Student: The target is an acyl-CoA thioesterase from Alphaproteobacteria: MKHTGVMTFTVGWGDCSPSGAVFYPNYFRWFDAAMWNFFDQADWPLRAMEAEHGNVGLPLIETHVNFKRPCRLHDLLRLETSITAFARKTLDMSHTLFNGDKIAIEASDIRFWGVKHPDGSGRLKAALIPEKVVTYFSV

The starting nanobody is: EVQLVESGGGLVQPGGSLRLSCAASGGTSSTYFSGWFRQAPGKEREFVAAINLTEGSRAYADSVKGRFTISADNSKNTAYLQMNSLKPEDTAVYYCAKADSSGHEDWGQGTLVTVSS

Backbone model:
């Protein structure tokens, strides 16, 4: 595994609940953004794969999270993301969220290779990950 | 205003199981996430599990990995936490939380789970 995505951002009011702490669903929104950013930074943007492979995203199935420290308004965060494993229709990603010099969150995502469902509903279904994609990110 | 009511807490032996329910009532809800948090005596409230009600994705704290399962029944406006292989360390007041896309959180009153011989 050769690629690591990095996002750096400051917590804004739109990220927080009334308490001034990060509104907890936003951590998962950040993981999703980090997934998109990972492919951008690896010079193979996920959106560019739609025409060739039909991929429209990597929907989250499940994540396992270790919340070590809270994040609050104005904190400067650095989110590092990597692919850790491939299966046939899914991949695993890791996220480490740094708040300054300290780890705030560690997470392990399971995501599926999404294509449009043939029923026309707008739903996604899991499809086989193209071998070229697996080879590209495994070297 | 949405009201959240937890149920299903109680006393259970180590290794046992409980199923918590979180029923939502009152007002109009645009719930985006439903989740469970817990607070043991003398400790800060900690995240346990959440489900994204739009996409179906789930999140779990590492401490409950493989033992707890979150689910939801949208037709009943109810979220569930199935807790298996319970340990004394799981003893806490369990709080249901629902979050909407505007950043508003609603919290339940809590239900006590005690895991003890």
């Amino acid at each position: 595994m050769k690629h690591t995505g990095v996002m750096t951002f400051t917590v804004g009011w739109g990220d927080c609940s009334p308490s001034g702490a990060v509104f907890y669903p936003n951590y998962f929104r950040w993981f999703d953004a980090a997934m998109w950013n990972f492919f951008d930074q690896a010079d193979w943007p996920l959106r560019a794969m739609e025409a060739e492979h039909g991929n429209v995203g990597l929907p989250l199935i499940e994540t396992h999270v270790n919340f070590k420290r809270p994040c609050r308004l104005h904190d400067l965060l650095r989110l590092e993301t990597s692919i850790t494993a491939f299966a046939r229709k899914t991949l695993d990603m890791s996220h480490t969220l740094f708040n300054g010099d300290k780890i705030a969150i560690e997470a392990s995502d399971i995501r599926f290779w999404g294509v449009k469902h043939p029923d026309g509903s707008g739903r996604l279904k899991a499809a086989l990950i193209p071998e070229k994609v697996v080879t590209y990110f495994s070297v | 205003e949405v009201q959240l009511v937890e149920s299903g807490g109680g006393l259970v032996q180590p290794g046992g199981s409980l199923r918590l329910s979180c029923a939502a009532s009152g007002g109009t809800s645009s719930t985006y996430f439903s989740g469970w948090f817990r607070q043991a005596p003398g400790k800060e409230r900690e995240f346990v599990a959440a489900i994204n009600l739009t996409e179906g994705s789930r999140a779990y704290a590492d401490s409950v990995k493989g033992r707890f399962t979150i689910s939801a029944d949208n037709s009943k406006n109810t979220a569930y936490l199935q807790m298996n292989s319970l340990k004394p360390e799981d003893t806490a007041v369990y709080y249901c939380a629902k979050a909407d896309s505007s950043g508003h959180e609603d919290w339940g009153q809590g239900t006590l789970v005690t895991v003890s011989s």

Tutor: Every structure and binding outcome here is computed rather than measured.

Student: Numbering sequentially along each chain, what does the binder change F33M+A99W do?

Tutor: It is predicted to destabilize the complex greatly, so the start remains the incumbent. Originally, F33 in CDR1 lies against target Y24, P25 and F28, and A99 in CDR3 meets target F23. The variant cannot be placed reliably, and neither change can be singled out.

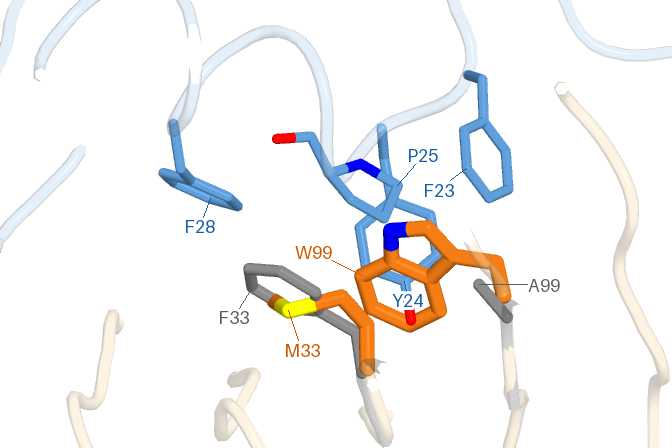
F33M+A99W overlaid on the earlier pose near target F23, Y24, P25 and F28, with old side chains gray, new ones orange and target residues blue. These views use one predicted model apiece and draw its polar contacts as dashes; the text counts only contacts that most of the models share.

Student: What about S57A, in CDR2?

Tutor: The modelled interface improves, and this becomes the incumbent. Both side chains touch target L60, but a methyl group probably suits that leucine better than a polar hydroxyl does.

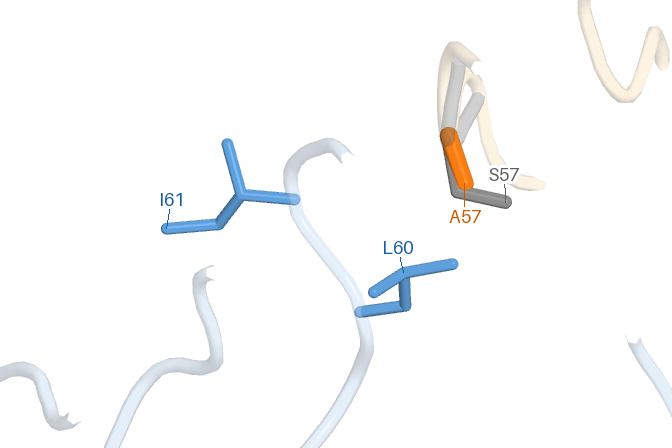
S57A beside target L60 and I61.

Student: And G103L, in CDR3?

Tutor: It is computed to be about neutral and is not kept. Glycine only grazes target F23, whereas leucine rests against it, so extra nonpolar contact alone seems insufficient here.

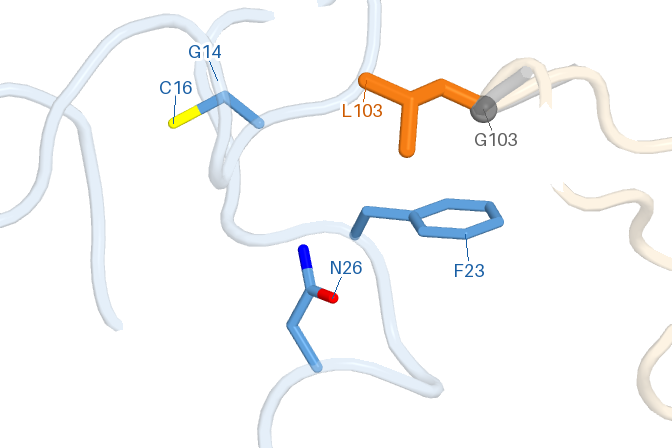
G103L near target G14, C16, F23 and N26.

Student: How does R58Y+G103R fare?

Tutor: This is expected to be a much weaker binder and is dropped. The incumbent's R58, in CDR2, forms backbone hydrogen bonds with target I61 and T63, while G103 skims target F23. With no dependable pose for the variant, the cause stays unclear.

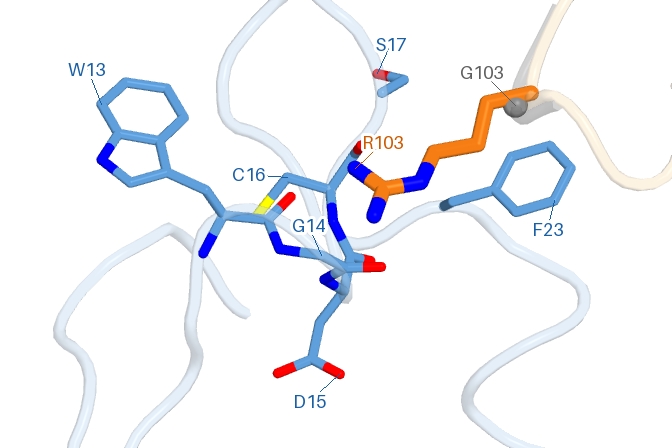
G103R overlaid on the earlier pose near target G14, D15, C16 and F23.

Student: What happens with F33L?

Tutor: It is computed to be highly unfavorable, leaving the incumbent in place. The phenylalanine contacts target P25 and F28, and the leucine variant finds no convincing placement. Leucine is also hydrophobic, so the site may need a broad, flat ring.

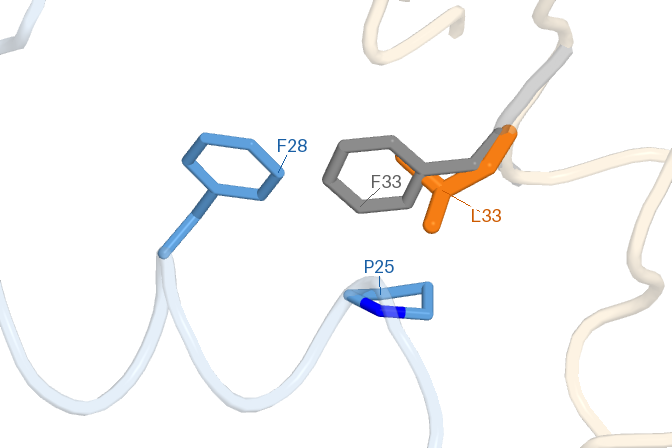
F33L overlaid on the earlier pose beside target P25 and F28.

Student: And Y32F+G103Q?

Tutor: The pair is predicted to stabilize the complex, and both changes carry forward. In CDR1, position 32 loses its hydroxyl but still touches target P25. Q103 reaches target F23, as leucine does, and adds hydrogen bonds to target N26 and the backbone of target G14 and C16. Those bonds plausibly help, though Y32F may contribute too.

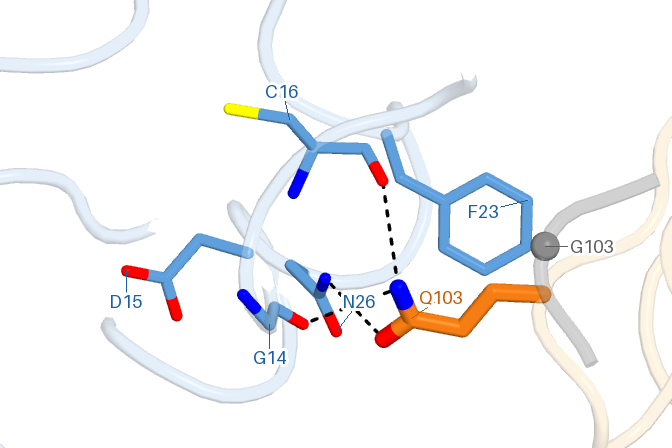
G103Q among target G14, C16, F23 and N26.

Student: What comes of A59E+E105Y?

Tutor: The modelled interface deteriorates sharply, so the incumbent stands. Binder A59 in CDR2 sits against target F28, and E105 in CDR3 against target F23. The variant has no trustworthy pose. A carboxylate may be unwelcome beside F28, but the tyrosine could also be responsible.

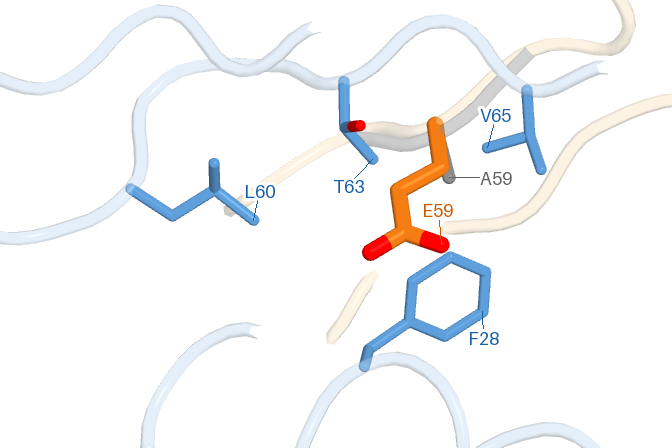
A59E overlaid on the earlier pose near target F28, L60, T63 and V65.

Student: How about F33W+E105L?

Tutor: This is expected to be a stronger binder and takes over as the incumbent. W33 retains the contacts with target P25 and F28. L105 keeps target F23 and adds Y24, which binder A50 now touches too. A wider ring and a nonpolar replacement for glutamate both seem suited to this aromatic patch, though their effects cannot be separated.

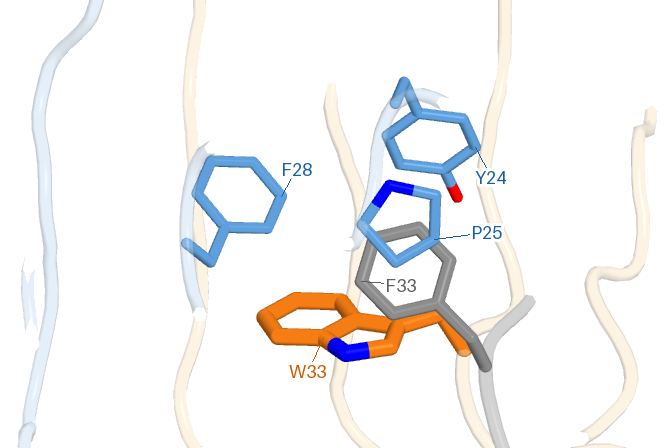
F33W against target Y24, P25 and F28.

Student: What does W33Y+R58Y do?

Tutor: It is predicted to destabilize the complex severely and is set aside. In the incumbent, W33 meets target P25 and F28, while R58 adds a salt bridge with target E62 to its backbone bonds. The variant docks differently. Y33 lies against target P45, A48 and E52, hydrogen bonding to E52, and Y58 bonds to target W44, E52 and K132. These new contacts apparently fail to replace the original ones.

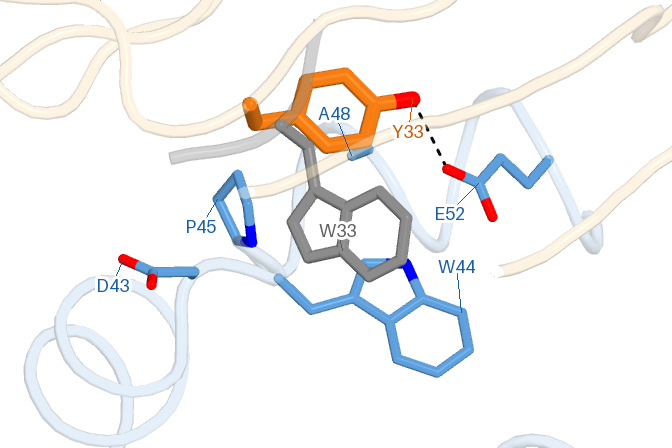
W33Y near target W44, P45, A48 and E52, with the old binder overlaid on the new pose.

Student: And G56A, in CDR2?

Tutor: It is computed to be very unfavorable and is not adopted. Either residue only brushes target I61. Elsewhere, binder W33 trades target F28 for Y24, and binder A50 and L105 lose Y24. Glycine may permit a loop shape that alanine strains, shifting the other contacts.

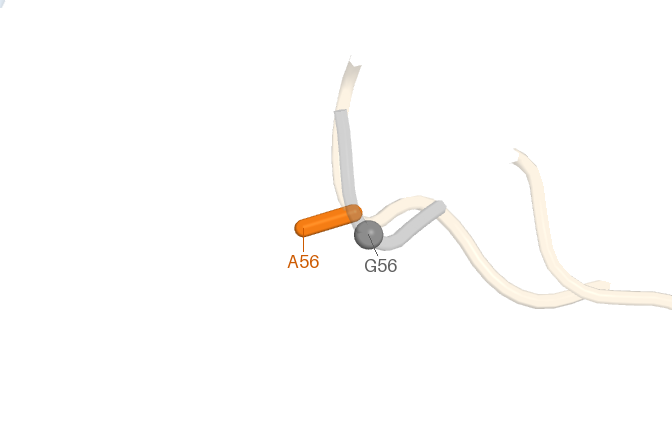
G56A, with no target residue near enough to be drawn.

Student: What about W33Y+A99Y?

Tutor: The modelled interface deteriorates, and the incumbent stays. Y33 keeps target P25 but loses F28, which binder F47 picks up. Y99 adds target P25 to its F23 contact, yet binder F32 loses both of these, and binder A50 loses target Y24. The bulkier residue at 99 may displace F32, although the smaller ring at 33 could also matter.

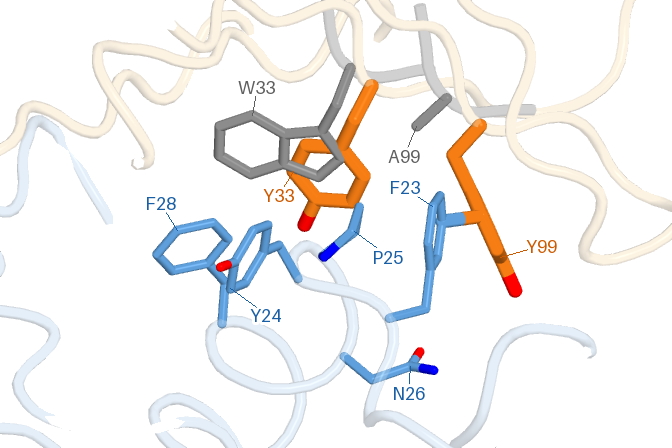
W33Y+A99Y near target F23, Y24, P25 and F28.

Student: How does S34T turn out?

Tutor: Predicted binding is essentially unchanged, so S34 is retained. Both side chains at this CDR1 position have only marginal contact with target Y24. Binder F32 loses target F23 and P25 here too, suggesting that this loss alone need not be costly.

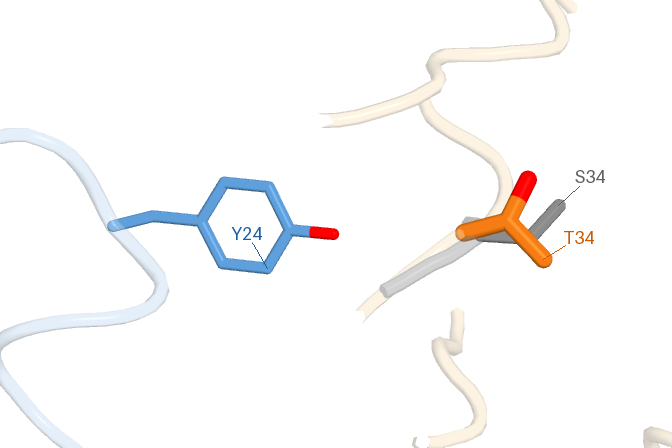
S34T beside target Y24.

Student: And A57R+Q103H?

Tutor: A far weaker binder is expected, and neither change is kept. A long, charged side chain replaces the alanine beside target L60, and a ring replaces the glutamine that bonds to target G14, C16 and N26. Either might fit poorly, but the pose is too uncertain to tell.

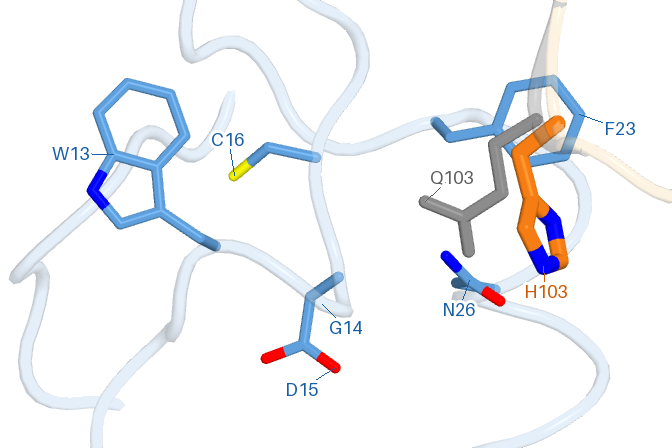
Q103H overlaid on the earlier pose near target G14, C16, F23 and N26.

Student: What is the effect of G56P+Q103E?

Tutor: The pair is computed to be unfavorable, so the incumbent holds. P56 grazes target L60 instead of I61. E103 keeps target F23 and gains a salt bridge with target R29, but loses the glutamine's hydrogen bonds, perhaps because a carboxylate cannot donate any. Binder F47 and A50 lose target Y24, while F47 gains F28. Proline's rigidity may also contribute.

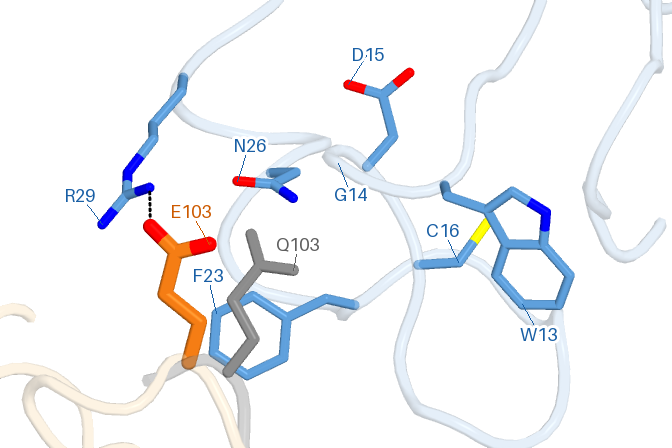
Q103E near target G14, C16, F23, N26 and R29.

Student: And A59T?

Tutor: It is predicted to destabilize the complex markedly and is discarded. Alanine nestles against target F28, whereas the threonine variant yields no credible pose. Along with the glutamate variant, this suggests little tolerance for bulk or polarity there.

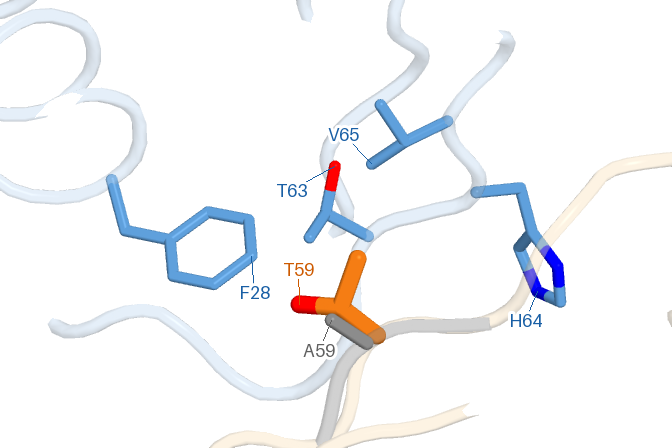
A59T overlaid on the earlier pose near target F28, T63, H64 and V65.

Student: Which design is best overall?

Tutor: The one carrying Y32F+F33W+S57A+G103Q+E105L, which is expected to be a much stronger binder than the start and has a confidently modelled interface: EVQLVESGGGLVQPGGSLRLSCAASGGTSSTFWSGWFRQAPGKEREFVAAINLTEGARAYADSVKGRFTISADNSKNTAYLQMNSLKPEDTAVYYCAKADSSQHLDWGQGTLVTVSS

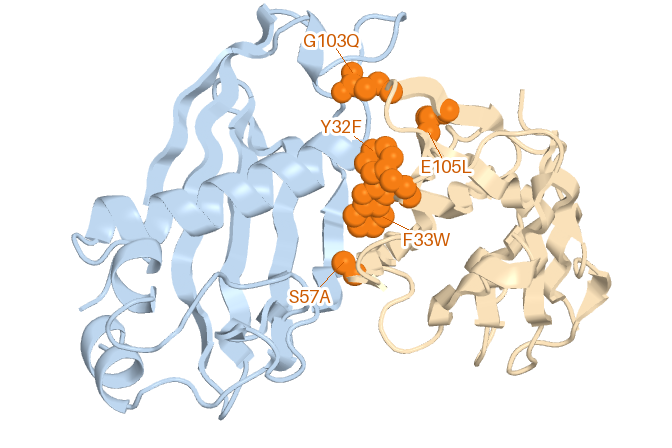
The final complex, with the target pale blue, the binder pale orange and side chains that differ from the start as orange spheres.

Student: So what does this target want from a binder?

Tutor: The predictions favor nonpolar coverage of target F23, Y24, P25 and F28, supplied by binder F32, W33, F37, F47, A50, A59, A99 and L105. Alongside, binder R58, Y60 and D62 pair their backbones with the target strand at I61, T63 and V65, and R58 forms a salt bridge with target E62.

On the binder, they favor tryptophan or phenylalanine at 33, glycine at 56, and alanine at 57 and 59. With less certainty, since these come from paired changes, they favor arginine at 58, a small residue at 99, leucine at 105, and a glutamine at 103 that can bond to target G14, C16 and N26.

The clearest changes to avoid are F33L, G56A and A59T. Tyrosine at 33 or 58 and charged residues at 103 also fare poorly in the predictions, though only in combination with other changes.